Interviewer: The target is a nuclear transport factor 2 family protein from Gammaproteobacteria.

Target sequence: MGERVVKQWLAAVAVIGALHAPAALGGEREVLADLLDRILAAADQRVMHETFWAEGLVYTSSSGQRFGKAEILAGFDPPADNADSPPAAVRYAAESVQIQLLEGAAVITFRLTADQGGERIGEYFNTGVFRLQQDGWKAVTWQATRIP

Starting minibinder: SQEEINRRFDELVAEIFRLVAEFRAILARFKKDPGNKDLQRAGERILDELQYYYDQLAEVSIKMDPLYATPYVSNAAKVIASKRQALAEVAAQ

Predicted starting complex, target first:
């Protein structure tokens, strides 16, 4: 029974090459960072929101609203027909990303930046808590605070 | 206030759904009578009003969060473009 002991010591892979670790080598921080980059690059895509948020999500917004996954997905209603999309107007990025790995969970903190036409139009401190589920990491709690 | 921002957001979403439903009804009638300029103008007025409410939704959304608001704002452009095209296609028959 006892050889599957370590899944969470990901960041030390290159340093711990001499340790007898199970096959769960580093990459969870990279997976989570990639997941964050992907939702920010494709926040206008329904499928990204369907896969990023857990079903039990509690989202707390900068404006003090609290809601779940269904309220986020409702933004894609009414569904658009297959018309040409206008170019993306706002670009999102994450800065100062920090990822704390826990047993079966992770906490990500970052500064979200929004730029339009080369002009900064908003910045937000974000905290997300993720759980590792059968189909991957899902955000289960999210809080955002707009920076004045 | 934050309560005012949230209430305004909800009001805008509700108006948008109402206008989309009205447009669908006008478009259905216009498809059956494509020479009817009154129906064409009614459709155009609804889309102008829809654009106005979507513009206000985008403005309120700046005061909210990107990850929450982006679905609503990005869908707006797609919905408007699609419906303007549908109206124009009937008018060109």
């Amino acid at each position: 029974m006892g050889e599957r002991v370590v899944k969470q010591w990901l960041a030390a892979v290159a340093v711990i090459g001499a340790l007898h670790a199970p096959a769960a080598l580093g990459g969870e921080r990279e997976v989570l960072a990639d997941l964050l980059d992907r939702i920010l690059a494709a926040a206008d895509q329904r499928v990204m929101h369907e896969t990023f948020w857990a079903e039990g999500l509690v989202y707390t917004s900068s404006s003090g609203q609290r809601f779940g996954k269904a309220e986020i997905l409702a933004g894609f209603d009414p569904p658009a027909d297959n018309a040409d999309s206008p170019p993306a107007a706002v670009r999102y990025a994450a800065e100062s990303v920090q990822i704390q790995l826990l047993e079966g969970a992770a906490v990500i903190t970052f500064r979200l930046t929004a730029d339009q036409g080369g002009e900064r139009i908003g910045e937000y401190f974000n905290t997300g808590v993720f759980r590792l589920q059968q189909d991957g990491w899902k955000a289960v709690t999210w809080q955002a605070t707009r920076i004045p | 206030s934050q309560e005012e921002i949230n209430r305004r957001f909800d009001e805008l979403v509700a108006e948008i759904f109402r206008l989309v439903a009205e447009f669908r009804a006008i478009l259905a009638r216009f498809k059956k009578d494509p020479g009817n300029k009154d129906l064409q103008r009614a459709g155009e007025r609804i889309l102008d009003e829809l654009q106005y409410y979507y513009d206000q939704l985008a403005e309120v959304s700046i005061k909210m969060d990107p990850l929450y608001a982006t679905p609503y704002v990005s869908n707006a452009a797609k919905v408007i473009a699609s419906k303007r095209q549908a109206l124009a296609e009937v008018a060109a028959q």

Designer: Every structure and binding outcome here is a computer prediction, not a measurement.

Interviewer: Suppose someone swaps in Y68N, where the binder's third helix rests on the target's Y59, F67 and I72. Is that a predicted upgrade?

Designer: No, a large downgrade, with no reliable binding pose. Asparagine is probably too short and polar to cover that hydrophobic patch. The starting design remains the template, our best so far.

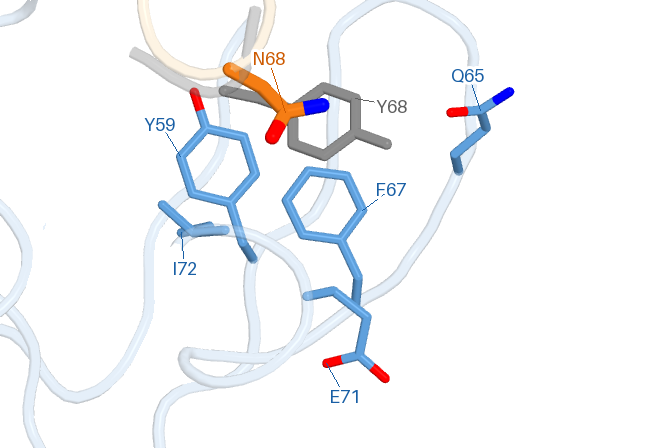
Y68N near target Y59, F67 and I72, with the old side chain gray, the new one orange and target residues blue. Only one of the repeated predictions is pictured each time, with dashes for its possible hydrogen bonds; the text counts only contacts that most of the models share.

Interviewer: Should P71N go into affinity maturation? This third-helix proline sits against the target's H49, G75 and F76.

Designer: No, it seems to undermine predicted binding badly, and the binder finds no convincing placement. Proline's compact ring may both fit this spot and shape the start of the helix.

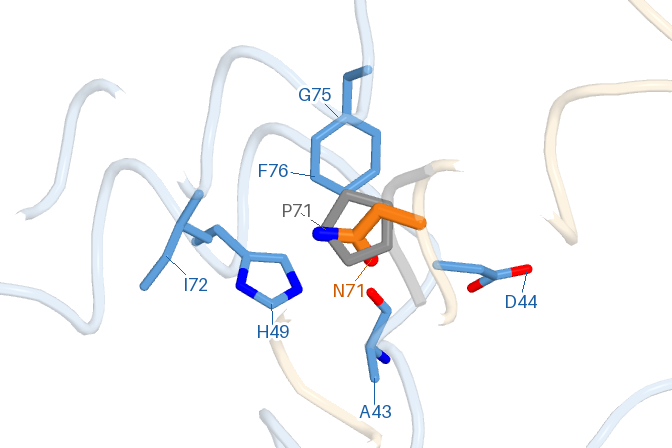
P71N with target H49, G75 and F76.

Interviewer: Further along that helix, K78 lies against the target's A80 and S85, while V79 grazes its P78 and A80. Which direction does predicted binding move with K78S+V79I?

Designer: Upward, and this becomes the template. The serine hydrogen-bonds to the backbone of target N82, and the longer isoleucine settles onto P78 and A80, though binder N75 loses its packing against target F76. Either mutation could be responsible, since both plausibly suit this target loop.

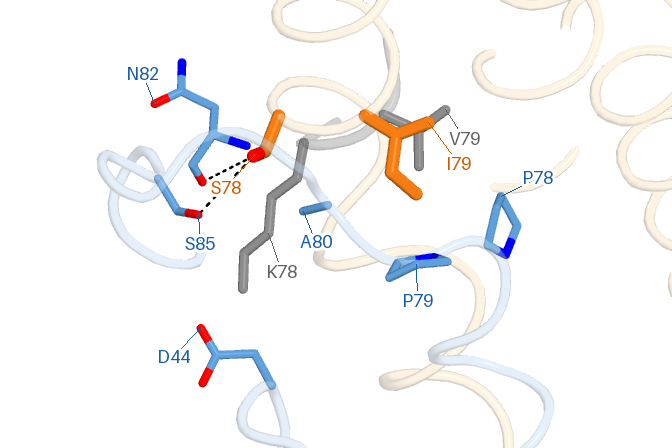
K78S+V79I with target P78, A80, N82 and S85.

Interviewer: If P71V replaces the proline touching target H49, G75 and F76, does modelled binding suffer?

Designer: Yes, severely, and no dependable pose emerges. Valine is nonpolar and similar in size, so the need appears to be for proline's particular shape or backbone constraint.

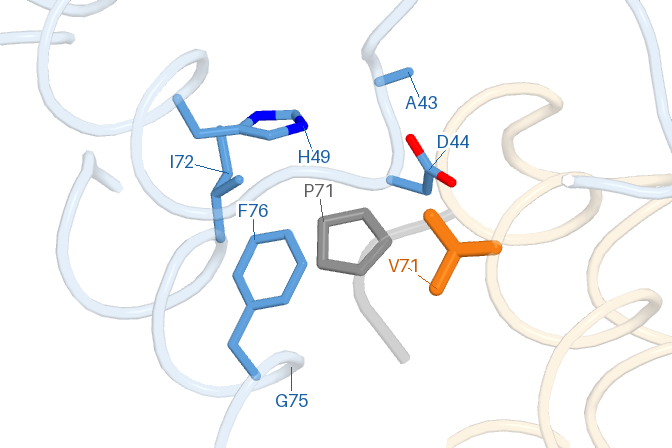
P71V laid onto the earlier design's pose, with target H49, G75 and F76.

Interviewer: L67V+P71H changes that same proline and a third-helix leucine that meets the target's W53 and W142. Is it predicted to be tighter or looser than the template?

Designer: Much looser, with its position uncertain. Valine may fall short of the tryptophans, but the other proline replacements suggest that P71H alone could account for this.

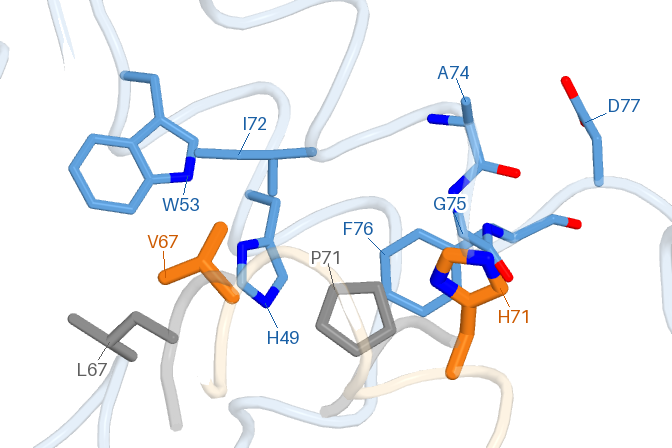
L67V+P71H laid onto the earlier design's pose, with target H49, W53, G75 and F76.

Interviewer: D65, in the loop before the third helix, hydrogen-bonds to the target's Y59 and S62 and touches its S61. Is D65N tolerated in the model?

Designer: No, predicted affinity drops sharply, and there is no trustworthy pose. Aspartate accepts hydrogen bonds through both carboxylate oxygens. Asparagine loses the charge and turns an acceptor into a donor, which likely mismatches the target's hydroxyls and backbone NH.

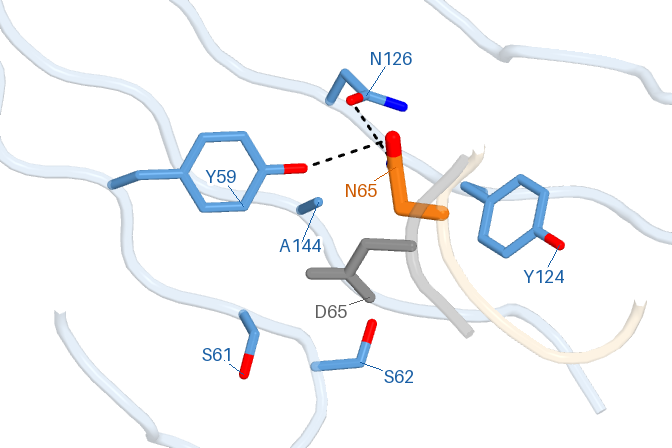
D65N with target Y59, S61 and S62.

Interviewer: Y72, on the third helix, lies over target A74 and G75 and hydrogen-bonds to the backbone of target E71. Would Y72F be a computed upgrade?

Designer: No, more of a wash, so the template stays. The ring still covers A74 and G75. The hydrogen bond goes, as does packing of binder F17 on target P78 and binder I79 on target A80. The hydroxyl looks dispensable.

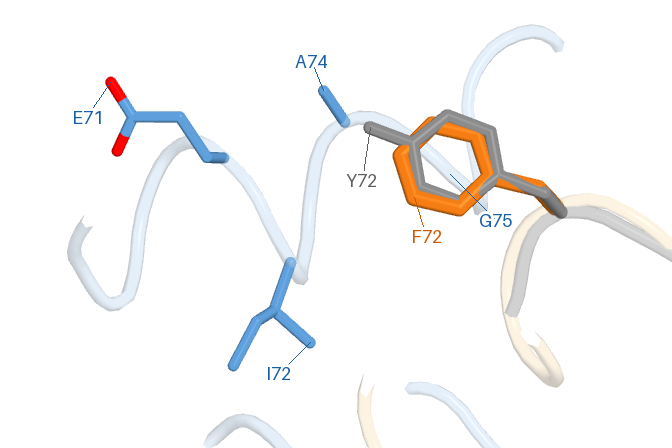
Y72F with target E71, A74 and G75.

Interviewer: I62, on the second helix, touches target I121 and makes a backbone hydrogen bond to target Y124. Y68 rests on target Y59 and F67. Is I62L+Y68E worth taking forward?

Designer: No, it seems to weaken predicted binding. The leucine only skims I121, Y124 and their surroundings. Glutamate still reaches Y59 and F67, but a charge is probably a poor substitute for a ring there, which would agree with Y68N. Either mutation may contribute.

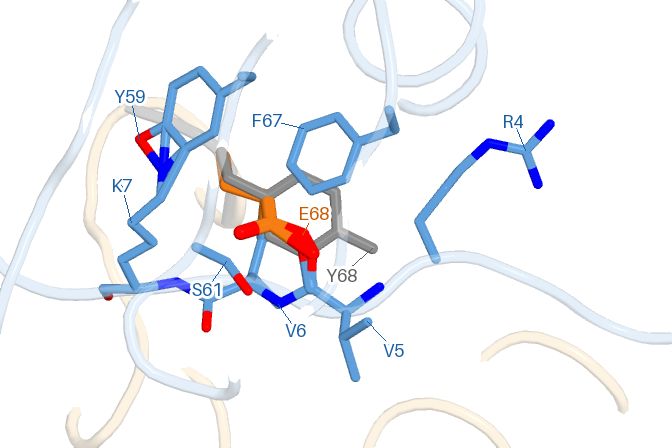
Y68E with target Y59 and F67.

Interviewer: Which way does modelled binding go with T70Y+Y72Q? On the third helix, T70 touches target A43 and D44 and hydrogen-bonds to target Y92. Y72 has its contacts with target E71, A74 and G75.

Designer: Steeply downward, leaving no credible pose. Tyrosine may be too bulky for the threonine's space, and glutamine gives up the ring that Y72F retained. The effects can't be separated.

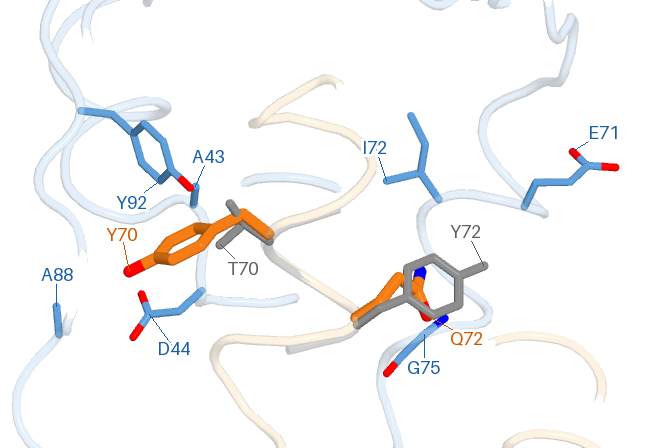
T70Y+Y72Q with target A43, D44, E71, G75 and Y92.

Interviewer: D10, on the first helix, only brushes target Q65, and the binder's loop residue M64 makes a backbone hydrogen bond to target Y124. Does predicted binding suffer with D10K+M64L?

Designer: No, it actually improves, and both mutations join the template. Lysine hydrogen-bonds to Q65, perhaps thanks to its longer reach. Leucine loses the backbone bond and sits only lightly against target S63, Y124 and R146. The lysine is the easier explanation, but it isn't tested alone.

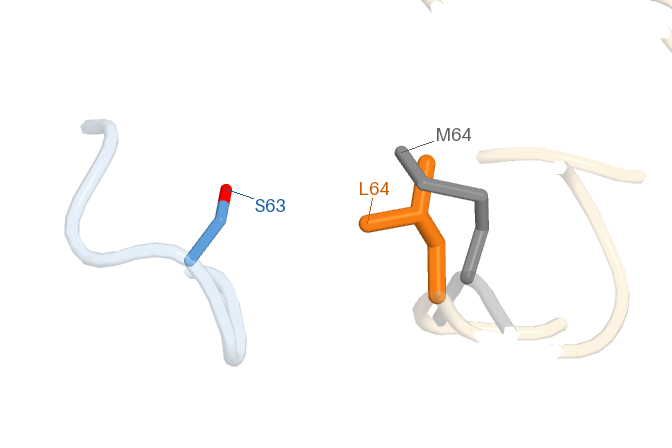
M64L with target S63.

Interviewer: P66 opens the third helix, nestled against the target's Y92, L112 and Y124. Does P66K come out tighter or looser in the prediction?

Designer: Far looser, without a well-defined pose. A long, charged chain probably fits poorly among those aromatic and aliphatic groups, and proline's rigidity is lost too.

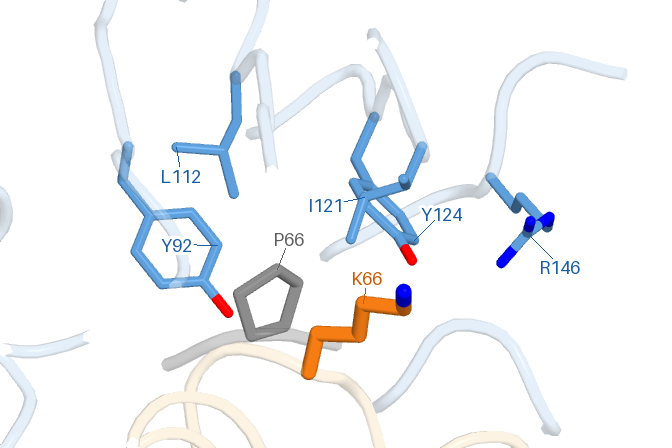
P66K with target Y92, L112 and Y124.

Interviewer: K83, late in the third helix, has no consistent contact with the target. Is K83F tolerated without loss of predicted affinity?

Designer: Yes, and it even improves greatly, giving a new template. The phenylalanine merely grazes target D81, so its own contact doesn't explain the gain. Elsewhere, binder R24 forms a salt bridge with D81 and a hydrogen bond to the target's P79 backbone, and binder N75 bonds to the target's G75 backbone. Binder V20, Y68 and N75 give up some packing. The effect may be indirect, through how the target loop settles.

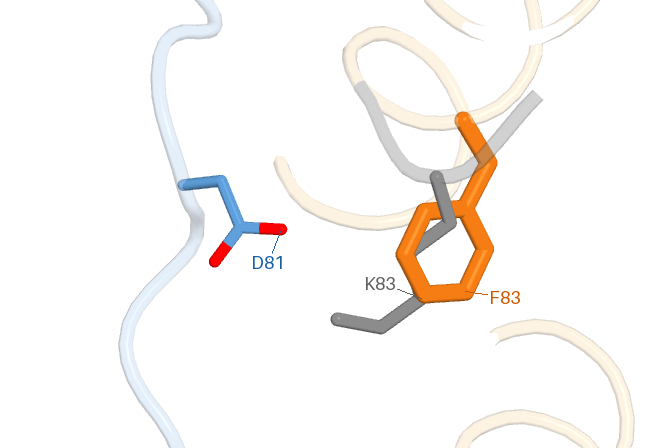
K83F with target D81.

Interviewer: On the third helix, N75 now touches target F76 and hydrogen-bonds to the target backbone at G75, F76 and P78. S82 is in faint contact with target D81, N82 and A83. Would N75D+S82T be a predicted upgrade?

Designer: No, a major downgrade. The aspartate just rests on target A80, and the threonine hardly reaches D81. Binder V20 and Y68 regain packing, but R24 loses its salt bridge and binder S78 its bond to target S85. Aspartate can't donate hydrogen bonds to backbone carbonyls, which is the likely problem, though S82T may share the blame.

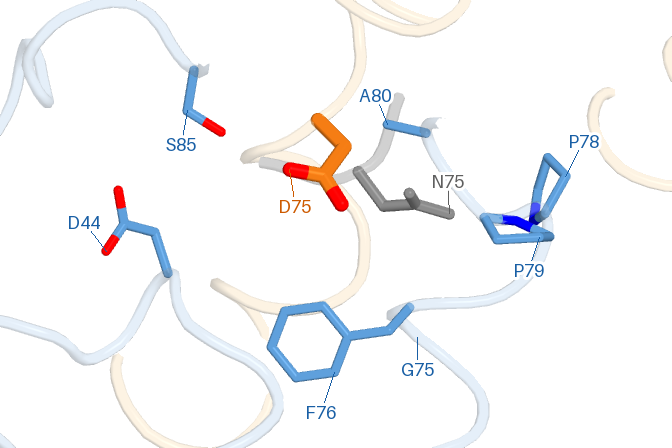
N75D with target G75, F76, P78 and A80.

Interviewer: Should I62V go into maturation? The isoleucine still has its packing on target I121 and its backbone bond to target Y124.

Designer: It's optional, as predicted binding seems unaffected, and the template keeps isoleucine. Valine preserves both interactions. It branches close to the backbone, as isoleucine does, which may be why it holds contacts that loosen in the leucine variant.

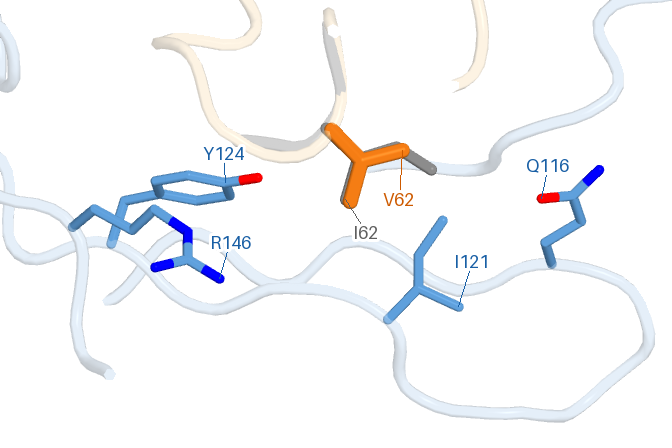
I62V with target I121 and Y124.

Interviewer: In the current template, K10 only just reaches target Q65, and F83 is barely in contact with target D81. Where does computed binding move with K10R+F83H?

Designer: A long way downward. Arginine hydrogen-bonds to Q65, binder N6 bonds to target S63, and binder V20 and Y68 recover packing. But histidine makes no lasting contact, and R24's salt bridge to D81 disappears. That bridge arrived with phenylalanine, so I suspect F83H, although the pair leaves it unproven.

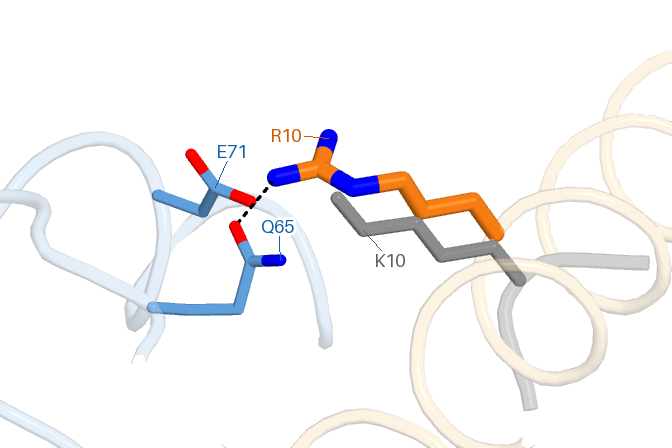
K10R with target Q65 and E71.

Interviewer: F17, on the first helix, lies against the target's D77 and P78. If F17R is made, does predicted binding suffer?

Designer: No, it improves, and the mutation is kept. Arginine hydrogen-bonds to the target backbone at A74 and D77. Binder N6 also gains bonds to target S63, while binder N75 loses its bond to target G75. Exposed carbonyls where a target helix ends probably suit a positively charged donor better than a nonpolar ring.

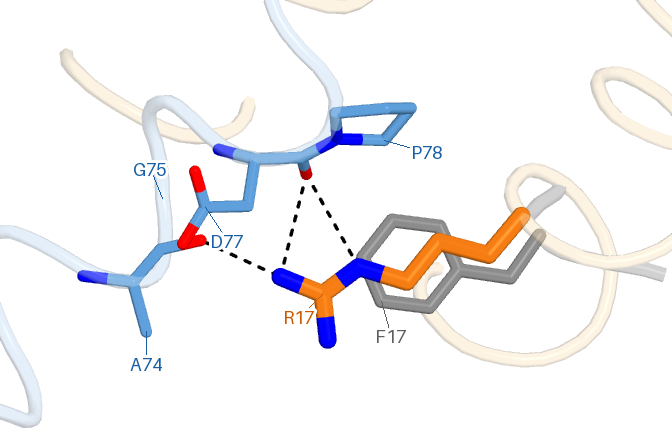
F17R with target A74, D77 and P78.

Interviewer: Which design is best overall?

Designer: That one, carrying D10K, F17R, M64L, K78S, V79I and K83F. It is predicted to bind far better than the starting design, with a confidently modelled interface.

Final sequence: SQEEINRRFKELVAEIRRLVAEFRAILARFKKDPGNKDLQRAGERILDELQYYYDQLAEVSIKLDPLYATPYVSNAASIIASFRQALAEVAAQ

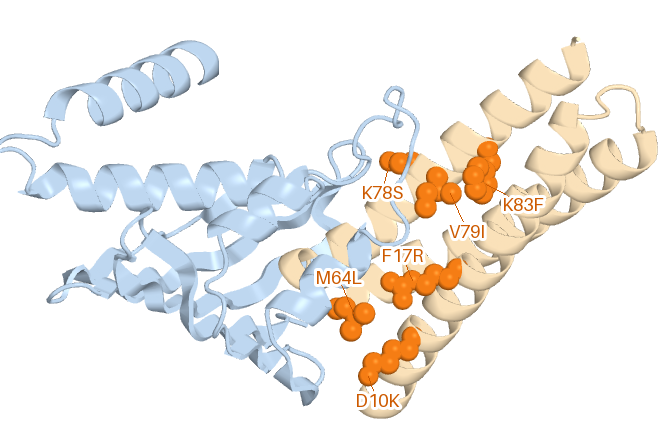
The whole final complex, with the target pale blue, the binder pale orange and side chains that differ from the start as orange spheres.

Interviewer: So what does this target want from a binder?

Designer: The predictions favor preserving the binder's stretch from D65 to Y72. Single mutations give the clearest evidence: aspartate at 65 for target Y59 and S62, proline at 66 against target Y92, L112 and Y124, tyrosine at 68 over target F67, and proline at 71 against target H49, G75 and F76. Paired mutations suggest, less firmly, keeping leucine at 67, a small hydroxyl side chain at 70 and a hydrogen-bond donor at 75. Position 72 accepts tyrosine or phenylalanine, and 62 accepts isoleucine or valine.

The predicted gains come around that core, mostly along the target's A74 to S85. They favor binder R17 bonding to the backbone, S78 together with I79, and F83, which accompanies the salt bridge from binder R24 to target D81. On the other side, K10 with L64 is favored. The models argue against replacing either core proline, neutralizing D65, putting polar residues at 68 or adding a negative charge at 75.